Mutational analysis of a minibinder against excinuclease ABC subunit C

The surface covered by the binder on Microbacterium excinuclease ABC subunit C spans β-strands, neighbouring loops and several helices, and mixes exposed hydrophobic side chains with charged ones, notably arginines. The binder is a helical protein of 65 residues. All structures here are models, and the effects on binding are computed estimates that no experiment has tested.

Target sequence: MPFTYILRCADGTFYAGSTRDLGRRIEQHEAGMGSAYTRRRLPVELAWSGEFERIDDAFAWEKRIQGWSHAKREAFILGGIDAVRGWSVRTRHSP

Starting binder sequence: SEREEAEERMFEASDRLKDAAEQLEETGGSPEAQREFQKAMQNLQQAMFEAGLADMFEAFLAMMQ

Here is the predicted structure of the unmutated complex.
């Protein structure tokens, strides 16, 4: 089963990725062997993960998350998809 | 299994593409970073082909906009 995941990095930013073996992938990131982005921003911690039946669904979710603002990613991590439904409508009307 | 290994190569190629994209941004699109990005994109396309997901590559490109 493929997973999509979000790591919280030491500088407060997020990294999204996909894998078939979430535990091994997180260990790689923690060891500085995951990506250039996370290596420069250790330590990292798992902030969210989702399991999918299809690889293309996992990649689609990964890329959707990458297009989100930091605030939207935070809301999603805390409250799931329901927290981000209608996000643009709720946040556009700041006086 | 062979399919699982091909899929893992695809996930790795996706990570390398993200690394290359970051270098493009950091260097303001230097020629070396452009060449590495193109190579990473070719590797991802090949890995998707080997995993039986060649038709997904066009959709993936659209998502990178």
């Amino acid at each position: 089963m493929p997973f999509t995941y979000i790591l919280r990095c030491a500088d407060g930013t997020f990294y999204a990725g996909s894998t078939r073996d979430l535990g091994r992938r997180i260990e790689q990131h923690e060891a500085g062997m995951g990506s250039a982005y996370t290596r420069r921003r250790l330590p990292v911690e798992l902030a969210w993960s989702g399991e999918f039946e299809r690889i293309d669904d996992a990649f689609a979710w990964e890329k959707r998350i990458q297009g989100w603002s930091h605030a939207k990613r935070e809301a999603f991590i805390l409250g799931g998809i329901d927290a981000v439904r209608g996000w643009s409508v709720r946040t556009r009307h700041s006086p | 299994s062979e399919r699982e290994e091909a899929e893992e190569r695809m996930f790795e190629a996706s990570d390398r593409l993200k690394d290359a994209a970051e270098q493009l941004e950091e260097t303001g699109g230097s020629p070396e970073a452009q060449r590495e990005f193109q190579k990473a994109m070719q590797n991802l396309q090949q890995a998707m082909f080997e995993a039986g997901l060649a038709d997904m590559f066009e959709a993936f490109l659209a998502m990178m906009q």

At the outset, the binder's first helix runs from target Ile55 and Phe59, past Arg20 and Arg25, to Arg40 and Arg41. Its third helix also rests against Phe59 and reaches target Lys63. Each step mutates the working design, the best so far, and is compared with it.

Step 1 introduces S14Y in the first helix, which is predicted to stabilize the complex. The original serine touches only target Phe59. Tyrosine keeps that contact, lies against target Glu62 and hydrogen-bonds to Gln66, so its longer reach probably contributes. Nearby, binder Glu8 gains hydrogen bonds to target Thr19 and the Arg20 backbone. S14Y enters the working design.

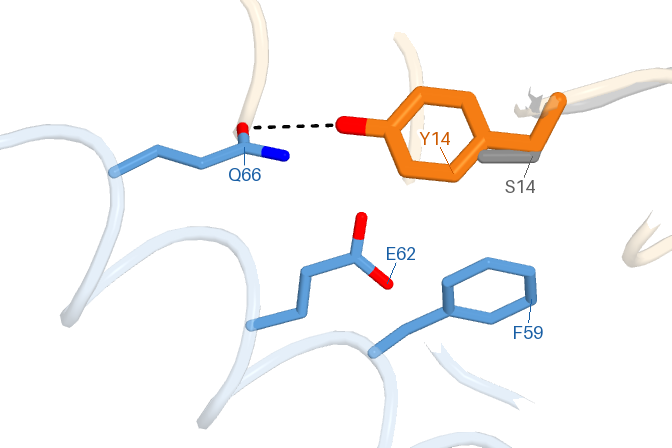
S14Y beside target Phe59, Glu62 and Gln66, with the old side chain in gray, the new one in orange and target residues in blue. Each close-up shows one of several predicted models, with close polar atoms joined by dashes; a bond that most other predictions lack is treated as absent in the text.

Step 2 combines M10F and Y14D, leaving the modelled interface about as good as before. Binder Phe10 covers target Ile55 and Phe59, as methionine did. Asp14 gives up the bond to target Gln66 and forms a salt bridge with Lys63, but sits near the like-charged Glu62. Gains and losses may cancel, and the working design is unchanged.

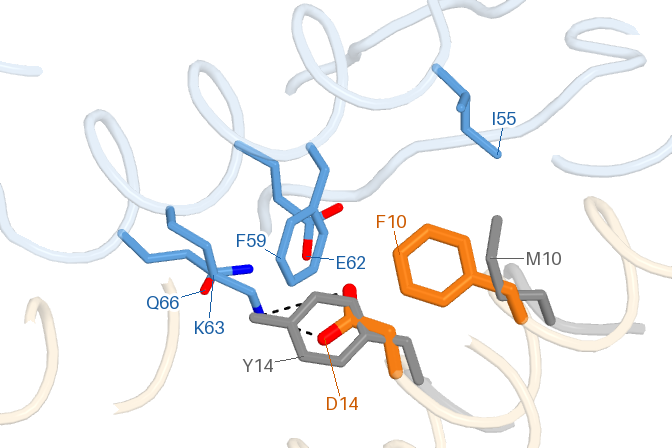
Y14D and M10F with target Ile55, Phe59, Glu62, Lys63 and Gln66.

With E8D and E12D in step 3, the modelled interface deteriorates. Both shorten acidic side chains on the first helix. Binder Asp8 trades the hydrogen bonds to target Thr19 and the Arg20 backbone for a salt bridge with Arg20, while position 12 loses its marginal contact with target Arg24, Arg25 and Gln28. Preserving charge is apparently not enough, and neither mutation is kept.

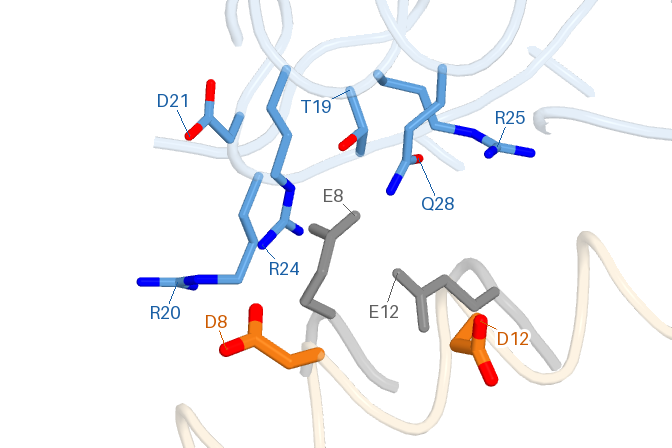
E8D and E12D near target Thr19, Arg20, Arg24, Arg25 and Gln28.

In step 4, F11Y and D19N are predicted to destabilize the complex severely. Binder Phe11 had nestled among target Ser18, Thr19, Ile55 and Phe59, and Asp19 had lain against Ser35 and Ala36, accepting a hydrogen bond from the Ala36 backbone. The mutant cannot be placed reliably on the target. A poorly accommodated hydroxyl or a weakened backbone bond could be responsible, and the pair is discarded.

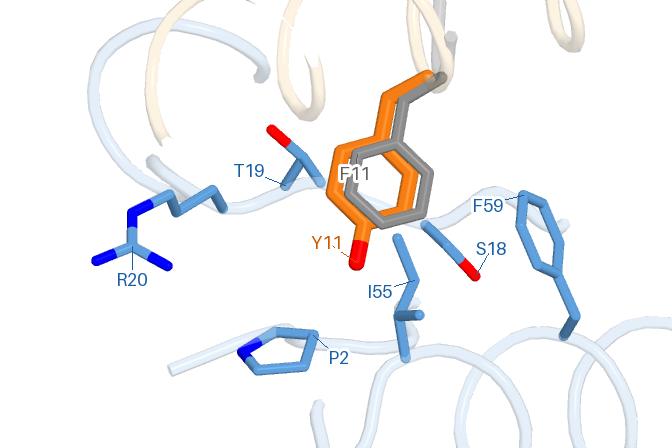
F11Y among target Pro2, Ser18, Thr19, Arg20, Ile55 and Phe59.

Step 5 tests E7F with Q23N, and the modelled interface deteriorates. Binder Glu7 had paired with target Arg20 and touched Ile55, whereas Gln23 only grazed Arg40. Phenylalanine cannot form that salt bridge, but the mutant's position is too uncertain to support a structural explanation. Both mutations are dropped.

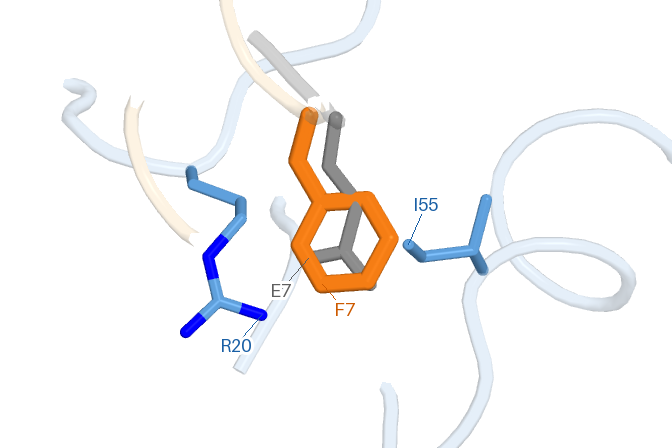
E7F next to target Arg20 and Ile55.

E8D and L53I, paired in step 6, are predicted to destabilize the complex. Binder Asp8 lacks the glutamate's hydrogen bonds, instead touching target Arg20 and pairing with Arg24. In the loop before the third helix, isoleucine scarcely reaches target Ile55, which leucine had covered. Either change could account for the result, and neither is retained.

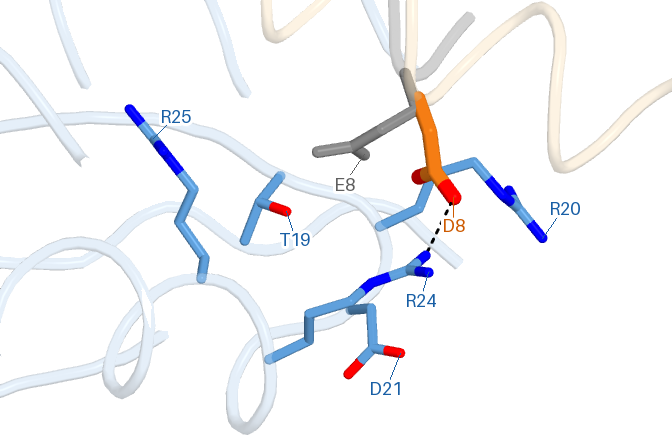
E8D near target Thr19, Arg20, Arg24 and Arg25.

The modelled interface also deteriorates with E8D and E12T in step 7. Neither new side chain holds a lasting contact, so the bonds to target Thr19 and Arg20 disappear, and binder Arg16 loses its bond to the target Gly34 backbone. The recurrence of E8D suggests that aspartate is too short in this design, although it is never tested alone. The working design stays as it is.

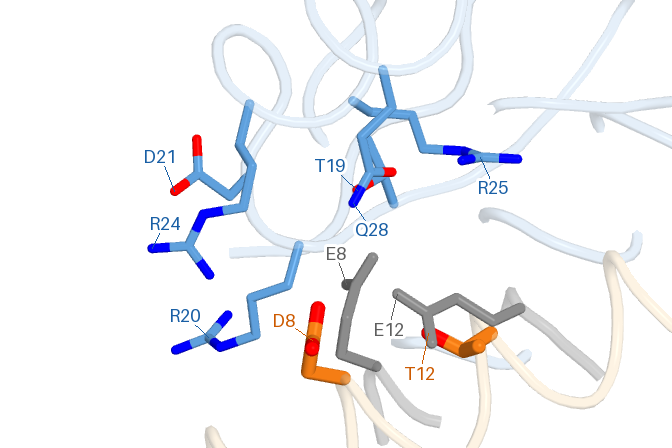
E8D and E12T facing target Thr19, Arg20, Arg24, Arg25 and Gln28.

Step 8 makes E8L and M64F, a pair predicted to destabilize the complex. Binder Leu8 rests on target Arg20 but has no polar side chain to replace the glutamate's hydrogen bonds. In the third helix, Phe64 loses the faint contact that methionine made with target Lys63. The added hydrophobic bulk seems to find little to cover and is not kept.

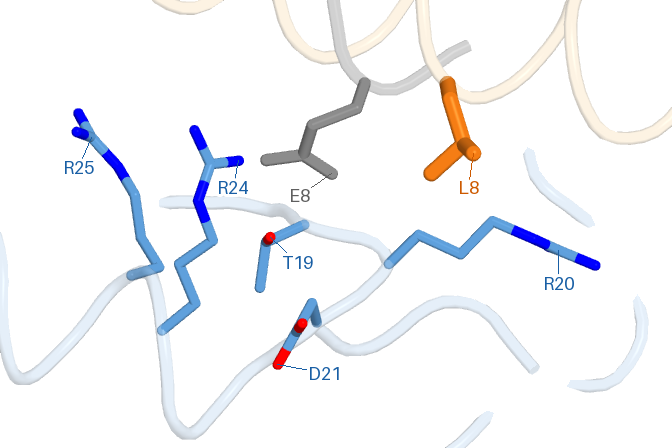
E8L beside target Thr19, Arg20, Arg24 and Arg25.

Step 9 joins Y14D to M56L, and the modelled interface improves. Binder Asp14 again exchanges the bond to target Gln66 for a salt bridge with Lys63, and binder Phe60 settles against target Phe59 and Lys63. Leu56, in the third helix, keeps methionine's contacts with target Asp56 and Phe59 but not Ile55. The contrast with step 2 hints that leucine helps, although position 10 also differs. Binder Glu8 loses its hydrogen bonds here, so they appear dispensable. Both mutations are carried forward.

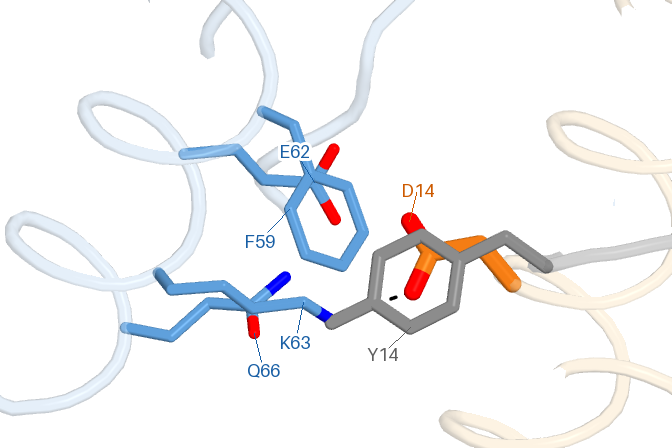
Y14D with target Phe59, Glu62, Lys63 and Gln66.

For D14I and L56N in step 10, the prediction is strong destabilization. Binder Ile14 still touches target Phe59 but cannot pair with Lys63. The smaller, polar Asn56 leaves Phe59 and only brushes target Asp56. Losing both a salt bridge and nonpolar packing plausibly explains the decline, and the mutations are rejected.

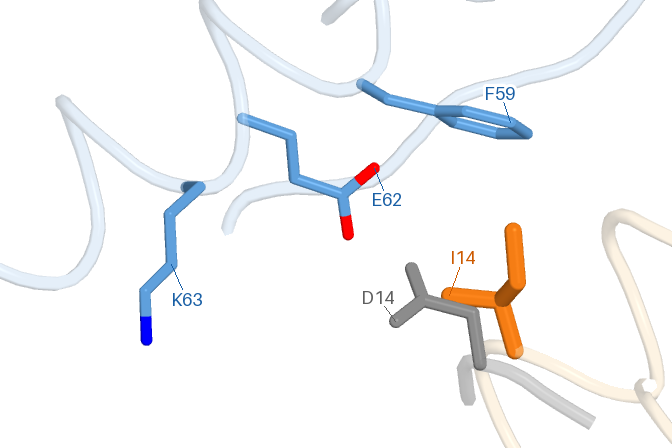
D14I beside target Phe59, Glu62 and Lys63.

In step 11, L53G and L56F cause the modelled interface to deteriorate sharply. Binder Phe56 touches target Asp56 and Phe59, as leucine did, while Gly53 has no side chain to cover target Ile55. Lost packing and a looser loop are likely factors, though the bulkier ring may also fit poorly. Neither is adopted.

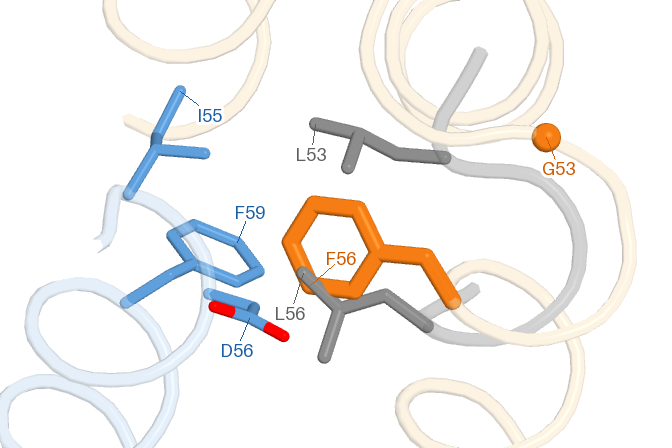
L56F and L53G near target Ile55, Asp56 and Phe59.

Step 12 brings together D15E, E22W and L56K, which are predicted to destabilize the complex. Binder Glu15 keeps the links to target Tyr15 and Arg25 and adds a hydrogen bond to Tyr5. Trp22 stays on target Tyr37 but forfeits the salt bridge with Arg41. Lys56 pairs with target Asp56, yet leaves Phe59 and approaches the like-charged Arg54. The new polar contacts apparently fail to offset the losses, and all three are dropped.

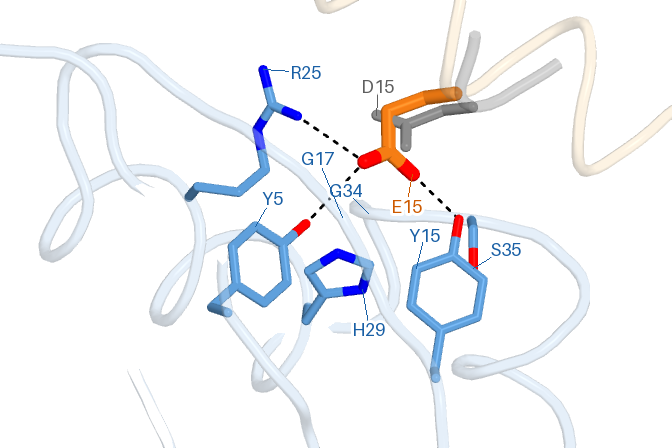
D15E among target Tyr5, Tyr15, Arg25, His29, Gly34 and Ser35.

E7D, the sole mutation of step 13, is predicted to destabilize the complex greatly. Like glutamate, binder Asp7 pairs with target Arg20 and touches Ile55, so the contacts do not explain the loss. Aspartate's shorter reach or lower helix propensity may matter. Glu7 is retained.

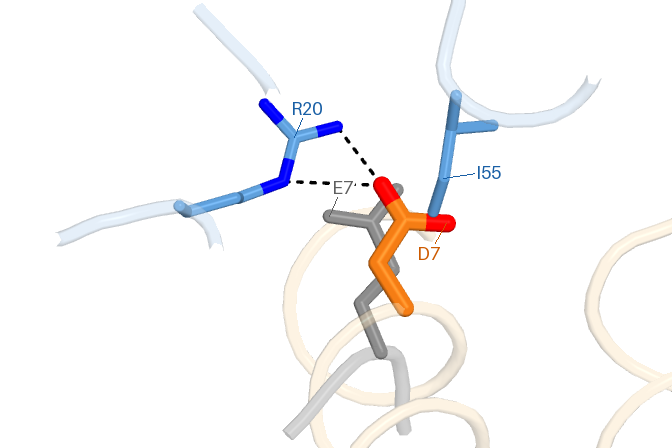
E7D between target Arg20 and Ile55.

With M10F and Q23K in step 14, the modelled interface improves. Binder Phe10 takes over methionine's contacts with target Ile55 and Phe59, and a rigid ring may cover this hydrophobic patch more effectively. Neither glutamine nor lysine at position 23 engages the target steadily. The gain cannot be assigned to one mutation, and both join the working design.

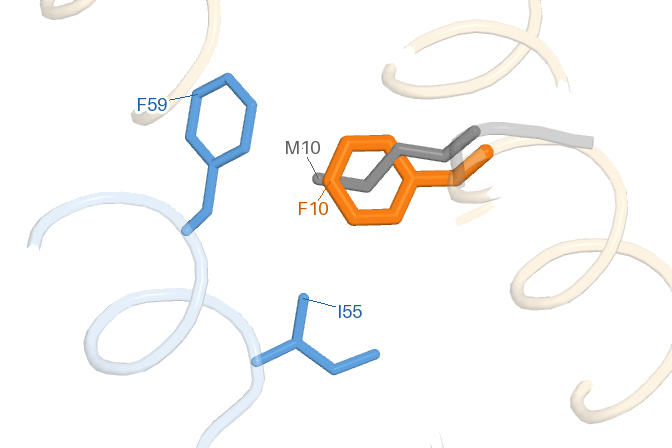
M10F against target Ile55 and Phe59.

Step 15 applies D14Y, R16H and L56N, and the modelled interface deteriorates markedly. Binder Tyr14 regains the bond to target Gln66 at the expense of the Lys63 salt bridge. His16 escapes the like charge of target Arg25 but loses the bond to the Gly34 backbone, and Asn56 disengages from target Asp56 and Phe59. Because tyrosine was favorable in step 1 and L56N also accompanied the decline in step 10, suspicion falls on asparagine, without proof. None is kept.

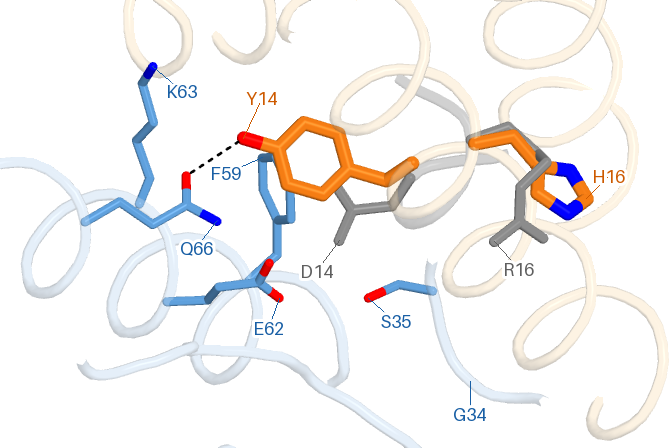
D14Y and R16H with target Gly34, Ser35, Phe59, Glu62, Lys63 and Gln66.

In step 16, E7Q, F49K and A54P are predicted to stabilize the complex. Binder Gln7 keeps glutamate's length and its contact with target Ile55, and hydrogen-bonds to Arg20, which now forms a salt bridge with binder Glu4. Position 49 in the second helix and position 54 in the following loop have no steady target contact before or after. Any contribution from them is probably indirect, such as proline stiffening the loop. All three are carried forward.

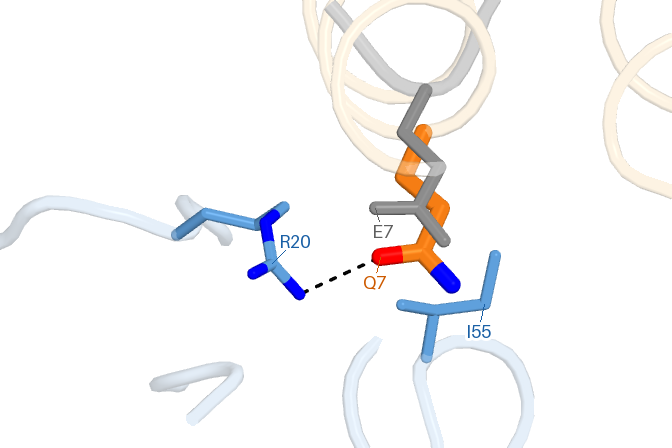
E7Q alongside target Arg20 and Ile55.

The resulting design is the best overall, with a confidently modelled interface and a complex predicted to be far more stable than the starting one. It carries E7Q, M10F, S14D, Q23K, F49K, A54P and M56L.

Final binder sequence: SEREEAQERFFEADDRLKDAAEKLEETGGSPEAQREFQKAMQNLQQAMKEAGLPDLFEAFLAMMQ

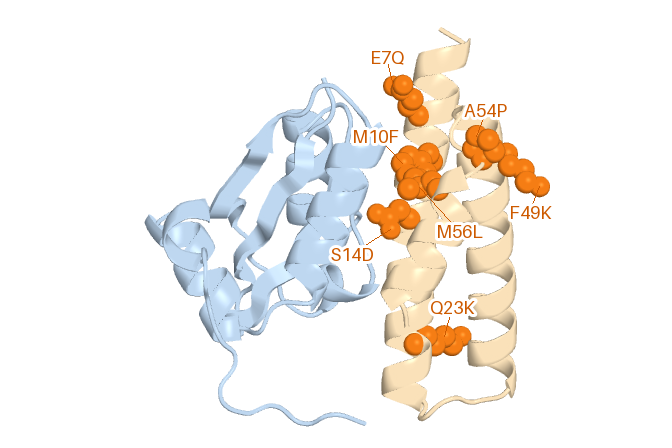
The final complex, with the target in pale blue, the binder in pale orange and side chains that differ from the start as orange spheres.

The predictions favor nonpolar coverage of target Ile55 and Phe59, supplied by binder Phe10, Phe11, Leu53, Leu56 and Phe60. Around this patch, they favor a long polar side chain at binder position 7 facing target Arg20, and either aspartate at position 14 to pair with target Lys63 or, in the starting background, tyrosine to reach Gln66. The final model also sets binder Asp15 against target Arg25, Lys18 against Glu62, Asp19 against the Ala36 backbone, and Glu22 and Glu26 against the Arg40 and Arg41 pair, although these are not tested individually. The clearest change to avoid is aspartate at binder position 7. On the weaker evidence of combined mutations, the predictions also disfavor asparagine or lysine at binder position 56, replacing Leu53, shortening Glu8 or making it nonpolar, and altering Phe11 and Asp19 together.